# Tuning an antibody Fv against an FeS cluster biogenesis domain

The surface covered by this antibody centered on a loop of glycines and cysteines, flanked by a short helix and by strands bearing both hydrophobic and polar side chains. It belongs to an FeS cluster biogenesis domain-containing protein from Alicyclobacillus. All structures here were predicted, and the binding outcomes were computed from their interfaces rather than measured.

Target sequence: MMMMLLTERCSHQLSKVQLAKDSYIRLSAEYEGGGCGCSVAVQMKVDERISEDECSVANGISFLMDKHSQAVLGDSVFELDFKDHLGYVLKTPNETLAYGIRLEQ

Starting Fv: VH: EVQLVESGGGLVQPGGSLRLSCAASGYISILTSINWVRQAPGKGLEWVGDILFGAGFTNYNQNFKDRFTISRDKSKNTAYLQMNSLRAEDTAVYYCARSLGPTPDRPLEWYWGQGTLVTVSS VL: DIQMTQSPSSLSASVGDRVTITCRASESIIYNDINKLNWFQQKPGKAPKLLIYSASTLLSGVPSRFSGSGSGTDFTLTISSLQPEDFATYYCHQSYSKVPAFGQGTKVEIK

Here is the predicted structure of the unmutated complex.
């Protein structure tokens, strides 16, 4: 089960993005391998929901994760943050999962 | 500090099978990969494959894909290398290595076990 | 697959010498402006250990005589003043692709 939380910095940054009505933000994750410097790559993009997506609403914004990405990241409470020098940062209570994430489109 | 201990090496005849274990002590991040790397006597390092310890996804060196399988048991904090249809050229020290990518707050992690010797000989 | 080629295969040097080892990737290994190139040291009978990651970042505890440079496809490990404990084989390693690879190694021997 995906549960999304947003920091105040992240919520502020997302408020600047003009999202069309009924738009969602998709988090996508892929295993890049043990040699990759990020092991798991995470992307954010504006997308449409499909029936198999997990959906979580945080601060009025709907986030999607497909079945594959859920398998890669596991079940967790995810916190999305934003920092001027790093872009979006995805964390769990135990660790940072990804940084330097940009919202596509 | 996390330590890795390989075990399960030994002498095996051609065509045989062997399962190697890589036991980790301490915390393993869900993003940690366990890599298997081998080194034949007098030769360089050859990456065999890896597994994302949390989710269980794997990648393989194509040369081994049809004979070797990587798995893990999260409850035992252990990764495995199942080797089948062994050949003399598979004789090597087999290392496991834990890897975790760097962040602005954390350096790249690459920690190796001590290695376990597999000898494939009649 | 990305092939990693090291040069030379071996070298002999004296204590105090500057030692340079090169590594070439068959294609660019830059991911998000970071070169995914690592250097490992391996002494006889021991597991390898990481010295340098991201082409030029020294791991904590690695002596400052070690340095890494290069970008894209061409990389160099330099030991500015070789010490007796630097006898080892050095491997470059690309961590860019799903199929990472080591160079064939460079053996450093003392004259």
């Amino acid at each position: 089960m995906m549960m999304m939380l947003l920091t105040e910095r992240c919520s502020h940054q997302l408020s600047k993005v003009q999202l069309a009505k009924d738009s969602y933000i998709r988090l996508s994750a892929e295993y890049e391998g043990g040699g990759c410097g990020c092991s798991v790559a995470v992307q954010m993009k504006v997308d449409e929901r499909i029936s198999e997506d997990e959906c979580s609403v945080a601060n009025g914004i709907s986030f999607l994760m497909d079945k594959h990405s859920q398998a890669v990241l596991g079940d967790s409470v995810f916190e999305l943050d934003f920092k001027d020098h790093l872009g979006y940062v995805l964390k769990t209570p135990n660790e940072t999962l990804a940084y330097g994430i940009r919202l596509e489109q | 500090e996390v330590q890795l201990v390989e075990s399960g090496g030994g002498l095996v005849q051609p065509g045989g099978s062997l399962r190697l274990s890589c036991a980790a002590s301490g915390y393993i991040s869900i993003l940690t990969s366990i890599n298997w790397v081998r080194q034949a006597p007098g030769k360089g390092l050859e990456w065999v494959g890896d597994i994302l310890f949390g989710a269980g996804f794997t990648n393989y060196n194509q040369n081994f894909k049809d004979r070797f399988t990587i798995s893990r048991d999260k409850s035992k904090n252990t990764a495995y290398l199942q080797m089948n249809s062994l050949r003399a050229e598979d004789t090597a020290v087999y290392y496991c290595a834990r890897s975790l990518g760097p962040t602005p707050d954390r350096p790249l992690e690459w920690y190796w076990g001590q290695g376990t010797l597999v000898t494939v000989s009649s | 697959d990305i092939q990693m080629t090291q040069s030379p295969s071996s070298l002999s040097a004296s204590v105090g010498d500057r030692v340079t080892i090169t590594c070439r990737a068959s294609e660019s290994i830059i991911y998000n402006d970071i070169n995914k190139l690592n250097w490992f040291q391996q002494k006889p009978g021991k597991a390898p250990k990481l010295l340098i990651y991201s082409a030029s970042t020294l791991l904590s505890g690695v002596p400052s005589r070690f340095s890494g440079s290069g970008s894209g496809t061409d990389f160099t490990l330099t030991i500015s003043s070789l010490q007796p404990e630097d006898f080892a084989t050095y491997y470059c390693h690309q961590s860019y692709s799903k199929v990472p690879a080591f160079g064939q190694g460079t053996k450093v021997e003392i004259k």

Antibody residues carry H: for the heavy chain or L: for the light chain and are numbered sequentially along each chain. Target residues have no prefix.

In the starting model, CDR-H1 reached V40, E95 and L97, while CDR-H2 covered Y31 and the helix around V72. CDR-H3 stretched from the glycine-rich loop, G33 to C38, across to L86 and Y99, and the light chain also met that loop. Each trial added mutations to the working design, the best one so far, and was compared with it.

## Trial 1: H:A55L and L:S97K

H:A55 in CDR-H2 rested against V72, and L:S97 in CDR-L3 grazed E32. Against the working design, H:A55L with L:S97K was predicted to leave the Fv a far poorer binder.

The leucine still met V72 and the lysine lay against E32, but H:L52 lost V40 and H:F57 lost H68. Extra bulk at H:55 may have pushed CDR-H2 off its seat, although the lysine could share the blame. Both mutations were dropped.

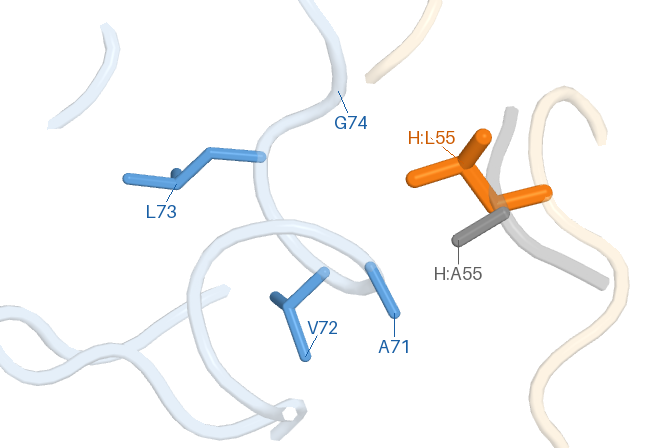
H:A55L beside target A71, V72, L73 and G74, with the old side chain gray, the new one orange and target residues blue. Dashes in these pictures mark polar contacts in a single prediction; the description keeps to bonds found in a majority of the models.

## Trial 2: H:S99T and H:P107W

In CDR-H3, H:S99 hydrogen-bonded to the G34 backbone, while H:P107 had no lasting target contact. The predicted affinity conferred by H:S99T and H:P107W exceeded that of the working design.

Threonine kept the G34 bond, and the tryptophan stayed clear of the target. Backbone hydrogen bonds appeared from H:L31 to S39 and from H:G101 to G37, and L:H93 met G35. Either mutation might have settled CDR-H3 into a better shape. Both were carried forward.

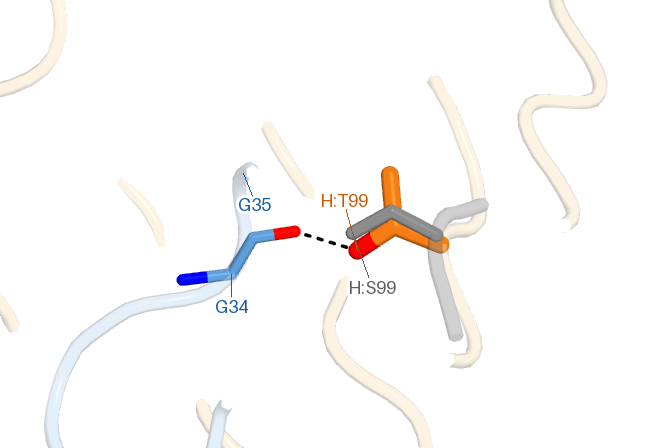
H:S99T beside target G34 and G35.

## Trial 3: H:T99D and H:W107P

H:T99 held the hydrogen bond to G34, and H:W107 was off the interface. H:T99D, together with the reversion H:W107P, disfavored binding in the prediction.

Aspartate touched G34 without bonding to it, proline made no regular contact, and the bond between H:G101 and G37 vanished. A carboxylate cannot donate a hydrogen bond as a hydroxyl can and is costly to bury, which may explain the decline. Removing the tryptophan could also have mattered. Neither change was kept.

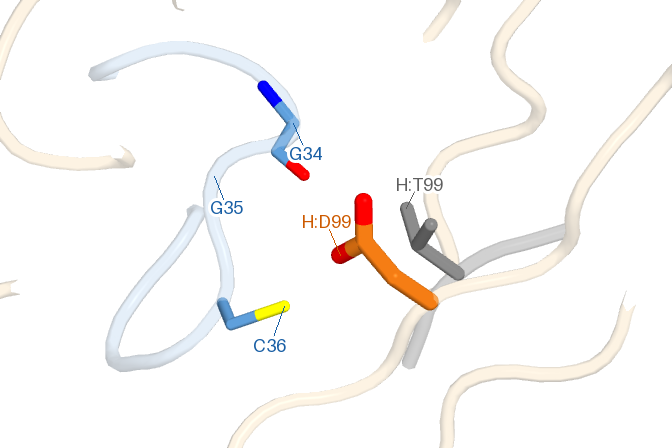
H:T99D beside target G34, G35 and C36.

## Trial 4: H:Y27T and H:I30L

In CDR-H1, H:Y27 now only brushed N94 and E95, while H:I30 leaned on L97. For H:Y27T with H:I30L, the computed verdict was essentially no change from the working design.

Threonine fell short of the target, and leucine merely grazed E95. H:D50 gained contact with G33, while L:H93 lost G35. These edge positions apparently tolerated some rearrangement, and the working design stood.

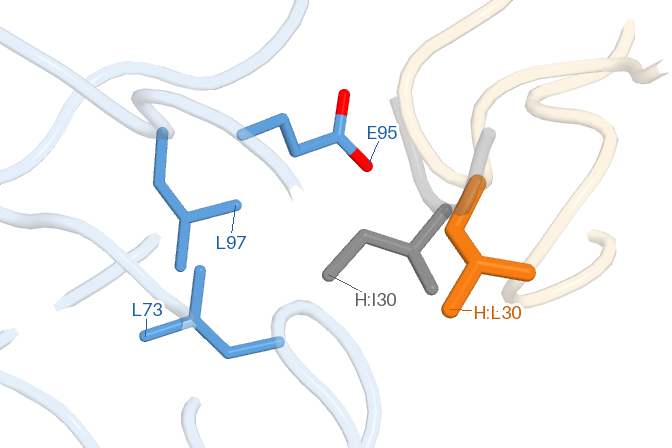
H:I30L near target L73, E95 and L97.

## Trial 5: H:G101Y and H:P104W

H:G101 made its backbone bond with G37, and H:P104 sat against L86 and Y99. The variant carrying H:G101Y and H:P104W was expected to bind about as tightly as the working design.

Tyrosine spread across G33, G34 and G37 to S39, while tryptophan added K83, V89 and T96 to the proline's partners. However, H:D50 and H:T99 lost their hydrogen bonds to G34. The added surface may only have offset the disturbed grip on the loop, and the pair was not adopted.

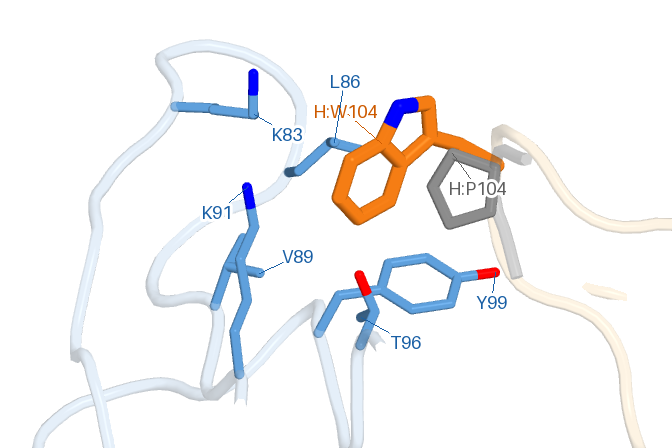
H:P104W among target K83, L86, V89, K91, T96 and Y99.

## Trial 6: H:F57A and H:L108V

The ring of H:F57 spanned Y31 and the helix residues H68, A71 and V72, while H:L108 touched C36. In this Fv, H:F57A with H:L108V reduced predicted binding.

Valine still reached C36, but alanine retained only Y31. Losing the aromatic cover over the helix was the likeliest cause, and new contacts from H:I30 to L73 and L:Y53 to C36 did not appear to compensate. Both mutations were discarded.

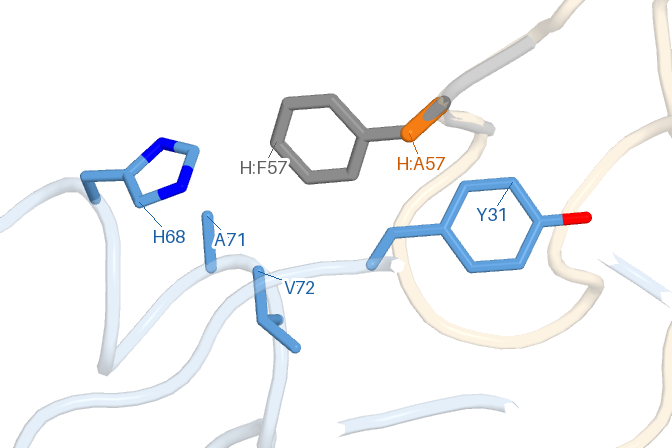
H:F57A facing target Y31, H68, A71 and V72.

## Trial 7: H:S29L and H:L52A

H:S29 hydrogen-bonded to E95, and H:L52 nestled against Y31 and V40. H:S29L with H:L52A was predicted to make the Fv a much poorer binder than the working design.

The variant had no reliably placed complex, so its contacts could not be read. Removing a hydroxyl from beside an acid and shrinking a central hydrophobic side chain could each have been harmful. The pair was rejected.

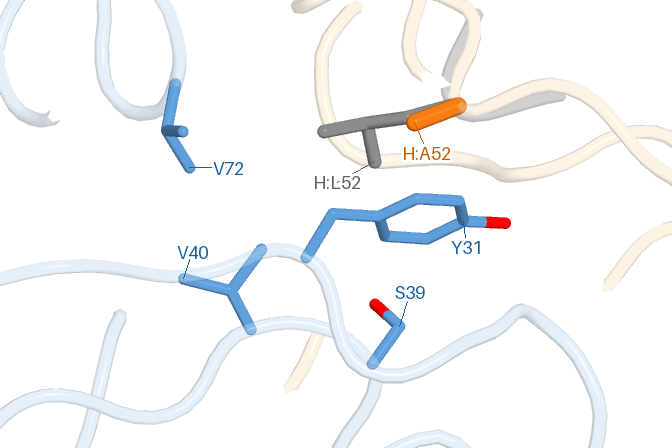
H:L52A, laid onto the earlier design's pose, near target Y31, S39, V40 and V72.

## Trial 8: H:I30V and H:L52I

H:I30 lay against L97, and H:L52 bridged Y31 and V40. With H:I30V and H:L52I, computed affinity trailed that of the working design by a wide margin.

Valine only skimmed its neighbors, and isoleucine kept Y31 but lost V40. The hydrogen bonds from H:L31 to S39 and H:D50 to G34 also disappeared, despite gains such as a bond from L:Y31 to E32. Isoleucine branches closer to the backbone than leucine, so shape may have mattered as much as hydrophobicity at H:52. Neither mutation was retained.

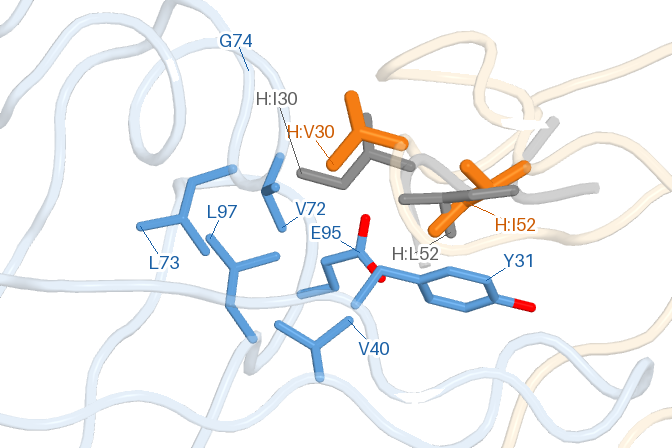
H:I30V and H:L52I with target Y31, V40, V72, L73, G74, E95 and L97.

## Trial 9: H:R106Y and H:L108D

H:R106 formed a salt bridge with E95, and H:L108 rested on C36. Placing H:R106Y and H:L108D in CDR-H3 was predicted to disfavor binding.

Tyrosine moved to C38, and aspartate hydrogen-bonded to the G37 backbone. The salt bridge was gone, as were the bonds from H:T99 to G34 and H:G101 to G37. CDR-H3 seemed to have traded its charge pairing and loop grip for a less favorable arrangement, and the working design was unchanged.

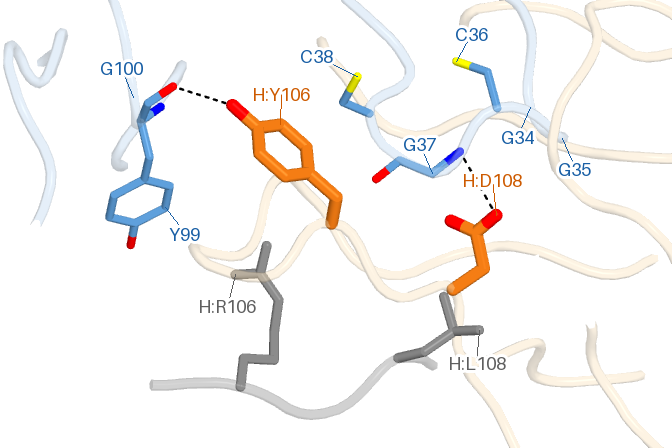
H:R106Y and H:L108D near target G34 to C38, Y99 and G100, with the old binder laid onto the new pose.

## Trial 10: H:T103L and H:L108M

H:T103 lightly touched T96 and Y99, and H:L108 met C36. H:T103L with H:L108M came out as a predicted regression from the working design.

The new leucine just reached Y99, and methionine only skimmed C36 and G37. Other residues gained contact with the glycine-rich loop, but H:G101 lost its bond to G37. The longer side chains may have shifted CDR-H3 without finding a snug fit. Both were set aside.

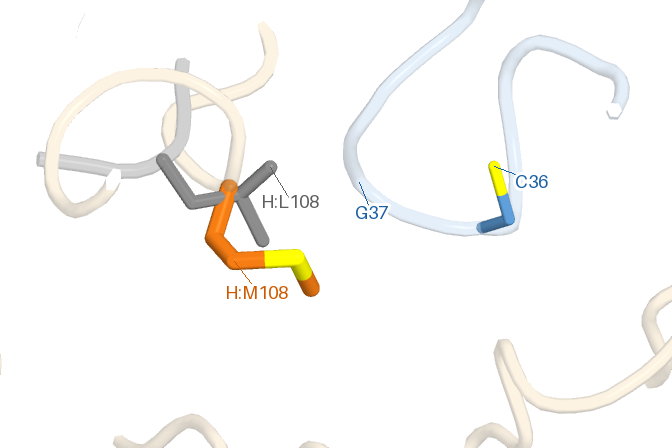
H:L108M near target C36 and G37, with the old binder laid onto the new pose.

## Trial 11: H:L31K and H:A55V

H:L31 tucked against V40 and L97 while its backbone bonded to S39, and H:A55 faced V72. The variant with H:L31K and H:A55V was expected to bind far more weakly than the working design.

No trustworthy binding arrangement emerged. Lysine would have brought charge into a hydrophobic patch, and valine, like the earlier leucine, may have crowded V72. The two effects could not be separated, and neither mutation went forward.

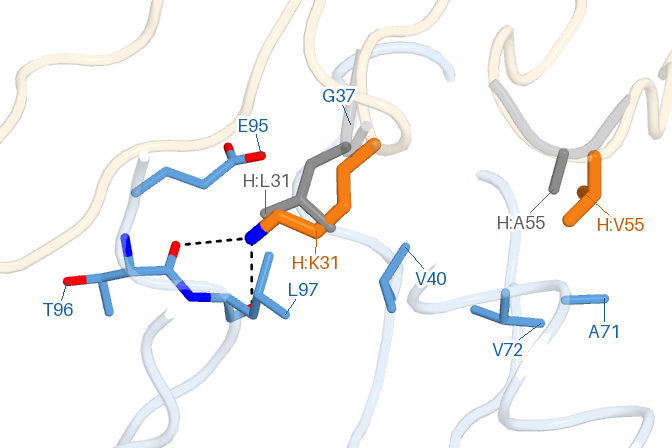
H:L31K and H:A55V with target G37, V40, A71, V72, E95, T96 and L97.

## Trial 12: H:S29F and H:T99V

H:S29 and H:T99 made hydrogen bonds to E95 and the G34 backbone, respectively. Introducing H:S29F and H:T99V lowered predicted binding.

Phenylalanine lay against N94 and E95, and valine against G34, but neither preserved its predecessor's bond. H:S33 also switched its hydrogen bond from Y31 to G34. Valine closely matches threonine in shape, so any cost at H:99 probably came from the missing hydroxyl. The pair was dropped.

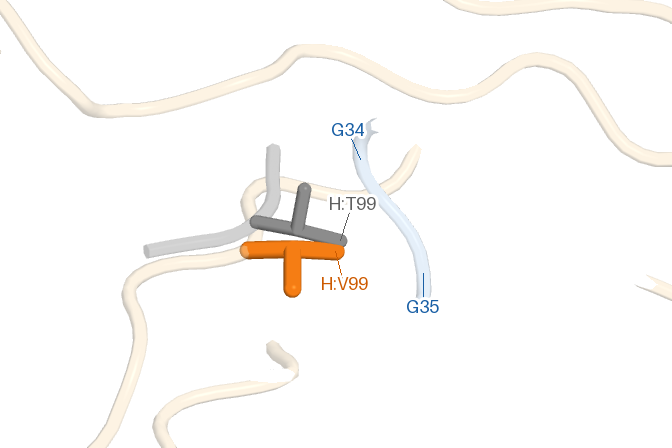
H:T99V beside target G34 and G35.

## Trial 13: H:Y27R and H:F53L

H:Y27 brushed N94 and E95, while H:F53 in CDR-H2 had no persistent target contact. Against the working design, H:Y27R with H:F53L was predicted to yield a better binder.

Neither new side chain engaged the target consistently, so the contacts did not explain the gain. Both mutations entered the working design.

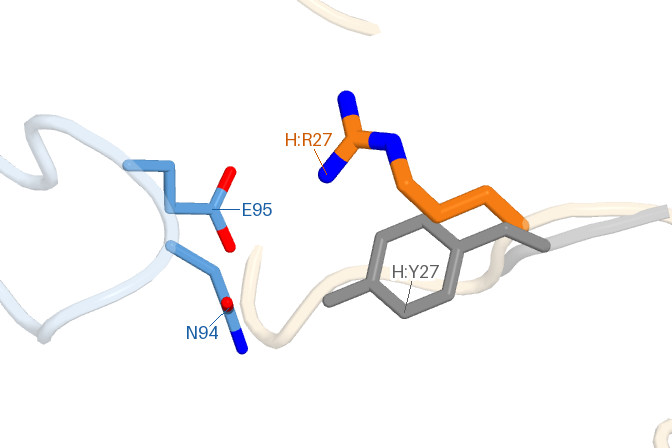
H:Y27R near target N94 and E95.

## Trial 14: H:S29Y and H:P104S

H:S29 still bonded to E95, and H:P104 sat against L86 and Y99. The modelled affinity conferred by H:S29Y and H:P104S fell below that of the working design.

Tyrosine touched E95 without a hydrogen bond, and serine lost hold of the target. Nearby CDR-H1 residues found new contacts with N94 and E95, but the H:R106 salt bridge broke. The result suggested a preference for a small donor at H:29, a nonpolar surface at H:104, or both. Neither mutation was kept.

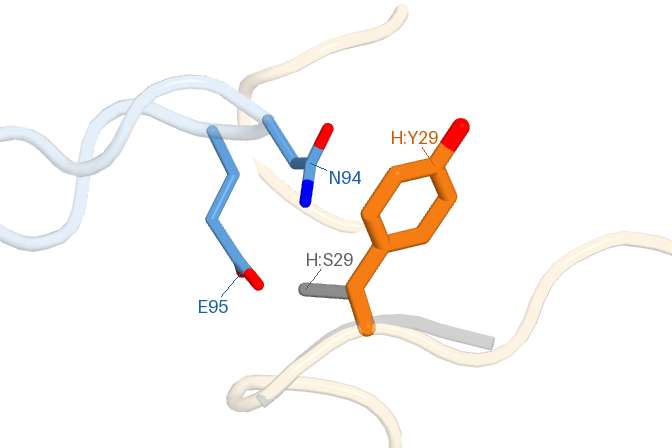
H:S29Y beside target N94 and E95.

## Trial 15: H:S33E and H:D50Y

H:S33 and H:D50 both hydrogen-bonded to Y31 and touched G34, and H:D50 also met G33 and bonded to the G34 backbone. H:S33E with H:D50Y strongly disfavored binding in the prediction.

Glutamate bonded to Y31 and the G35 backbone, but tyrosine lay against Y31 and G34 without the aspartate's hydrogen bonds. H:F57 lost H68, and L:K98 lost E32. This polar center probably had too little room for larger side chains, so the pair was discarded.

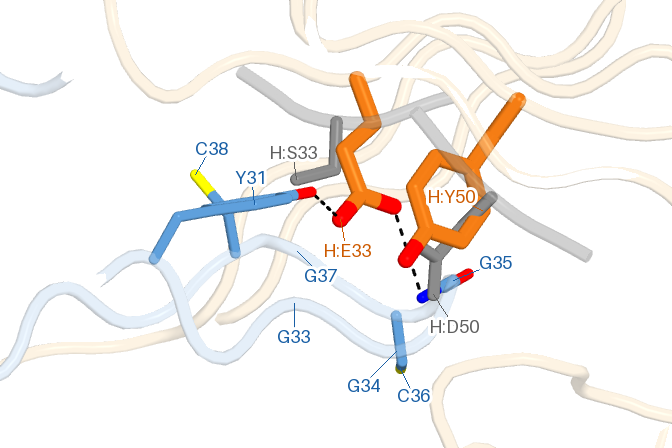
H:S33E and H:D50Y against target Y31 and G33 to C38.

## Trial 16: H:R27Y and H:G54R

Neither H:R27 nor H:G54 held a regular contact with the target. The reversion H:R27Y, combined with H:G54R, was a predicted improvement on the working design.

The restored tyrosine lay against N94 and hydrogen-bonded to E95, and H:L52 regained V40, while the new arginine stayed off the target. Those contacts may have helped. Yet removing this tyrosine had also accompanied a gain, so the accumulated CDR-H2 changes may have mattered more. Both mutations were carried forward.

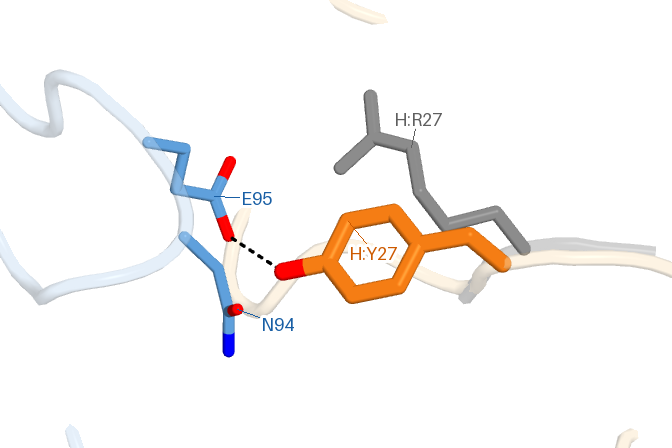
H:R27Y beside target N94 and E95.

## Trial 17: H:I30K and H:L108F

H:I30 now lay against L73 and L97, with its backbone bonded to E95, while H:L108 no longer touched the target consistently. The variant with H:I30K and H:L108F was expected to bind more weakly than the working design.

Lysine kept E95 and L97 and bonded to the L73 backbone, and phenylalanine reached G37. However, H:Y27 lost N94 and H:T103 lost Y99. A charged side chain may have suited the two target leucines less well, or the ring may have nudged CDR-H3. Neither was adopted.

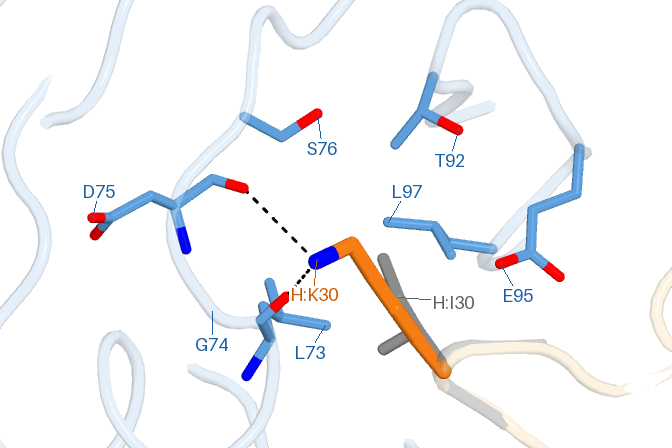
H:I30K among target L73, G74, D75, S76, T92, E95 and L97.

## The final design

The best design came from trial 16 and differed from the start by H:F53L, H:G54R, H:S99T and H:P107W. It was predicted to bind far better than the starting Fv, with a confidently modelled interface. Of those mutations, only H:S99T lay in steady contact with the target, so the others may have acted through loop shape.

Final Fv: VH: EVQLVESGGGLVQPGGSLRLSCAASGYISILTSINWVRQAPGKGLEWVGDILLRAGFTNYNQNFKDRFTISRDKSKNTAYLQMNSLRAEDTAVYYCARTLGPTPDRWLEWYWGQGTLVTVSS VL: DIQMTQSPSSLSASVGDRVTITCRASESIIYNDINKLNWFQQKPGKAPKLLIYSASTLLSGVPSRFSGSGSGTDFTLTISSLQPEDFATYYCHQSYSKVPAFGQGTKVEIK

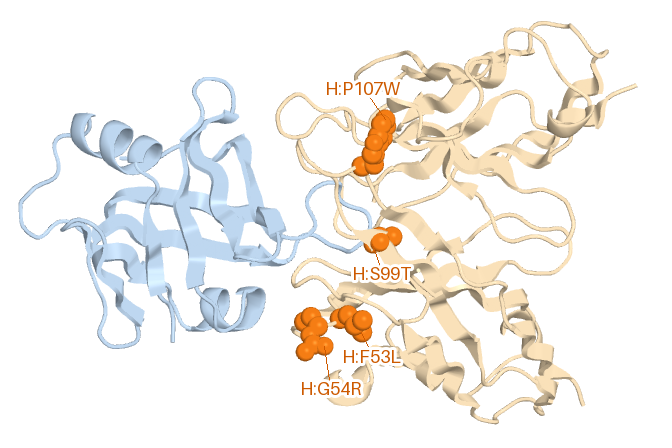
The final complex, with the target pale blue, the binder pale orange and side chains that differ from the start as orange spheres.

## What this target wants from a binder

Because mutations came in pairs, preferences at single positions remain inferences. At the center, the predictions favored compact polar side chains. Glycines offer little but backbone to grip, and H:S33, H:D50 and a hydroxyl at H:99 supplied hydrogen bonds to Y31 and G34.

Around that center, they favored closely fitted hydrophobic residues: leucines at H:31 and H:52 against V40, an aliphatic residue at H:30 near L73 and L97, and a small alanine at H:55 beside an aromatic H:F57 on the helix. L86 and Y99 suited a nonpolar ring at H:104. E95 was best served by a small donor at H:29 and a positive charge at H:106, while H:27 was permissive.

The predictions argued against enlarging H:29, H:33, H:50 or H:55, putting charge at H:30, H:31 or H:99, and reshaping H:L52. Every variant that replaced H:L108 also fared worse. Extra contact surface brought no predicted benefit when it came at the cost of the hydrogen bonds to G34.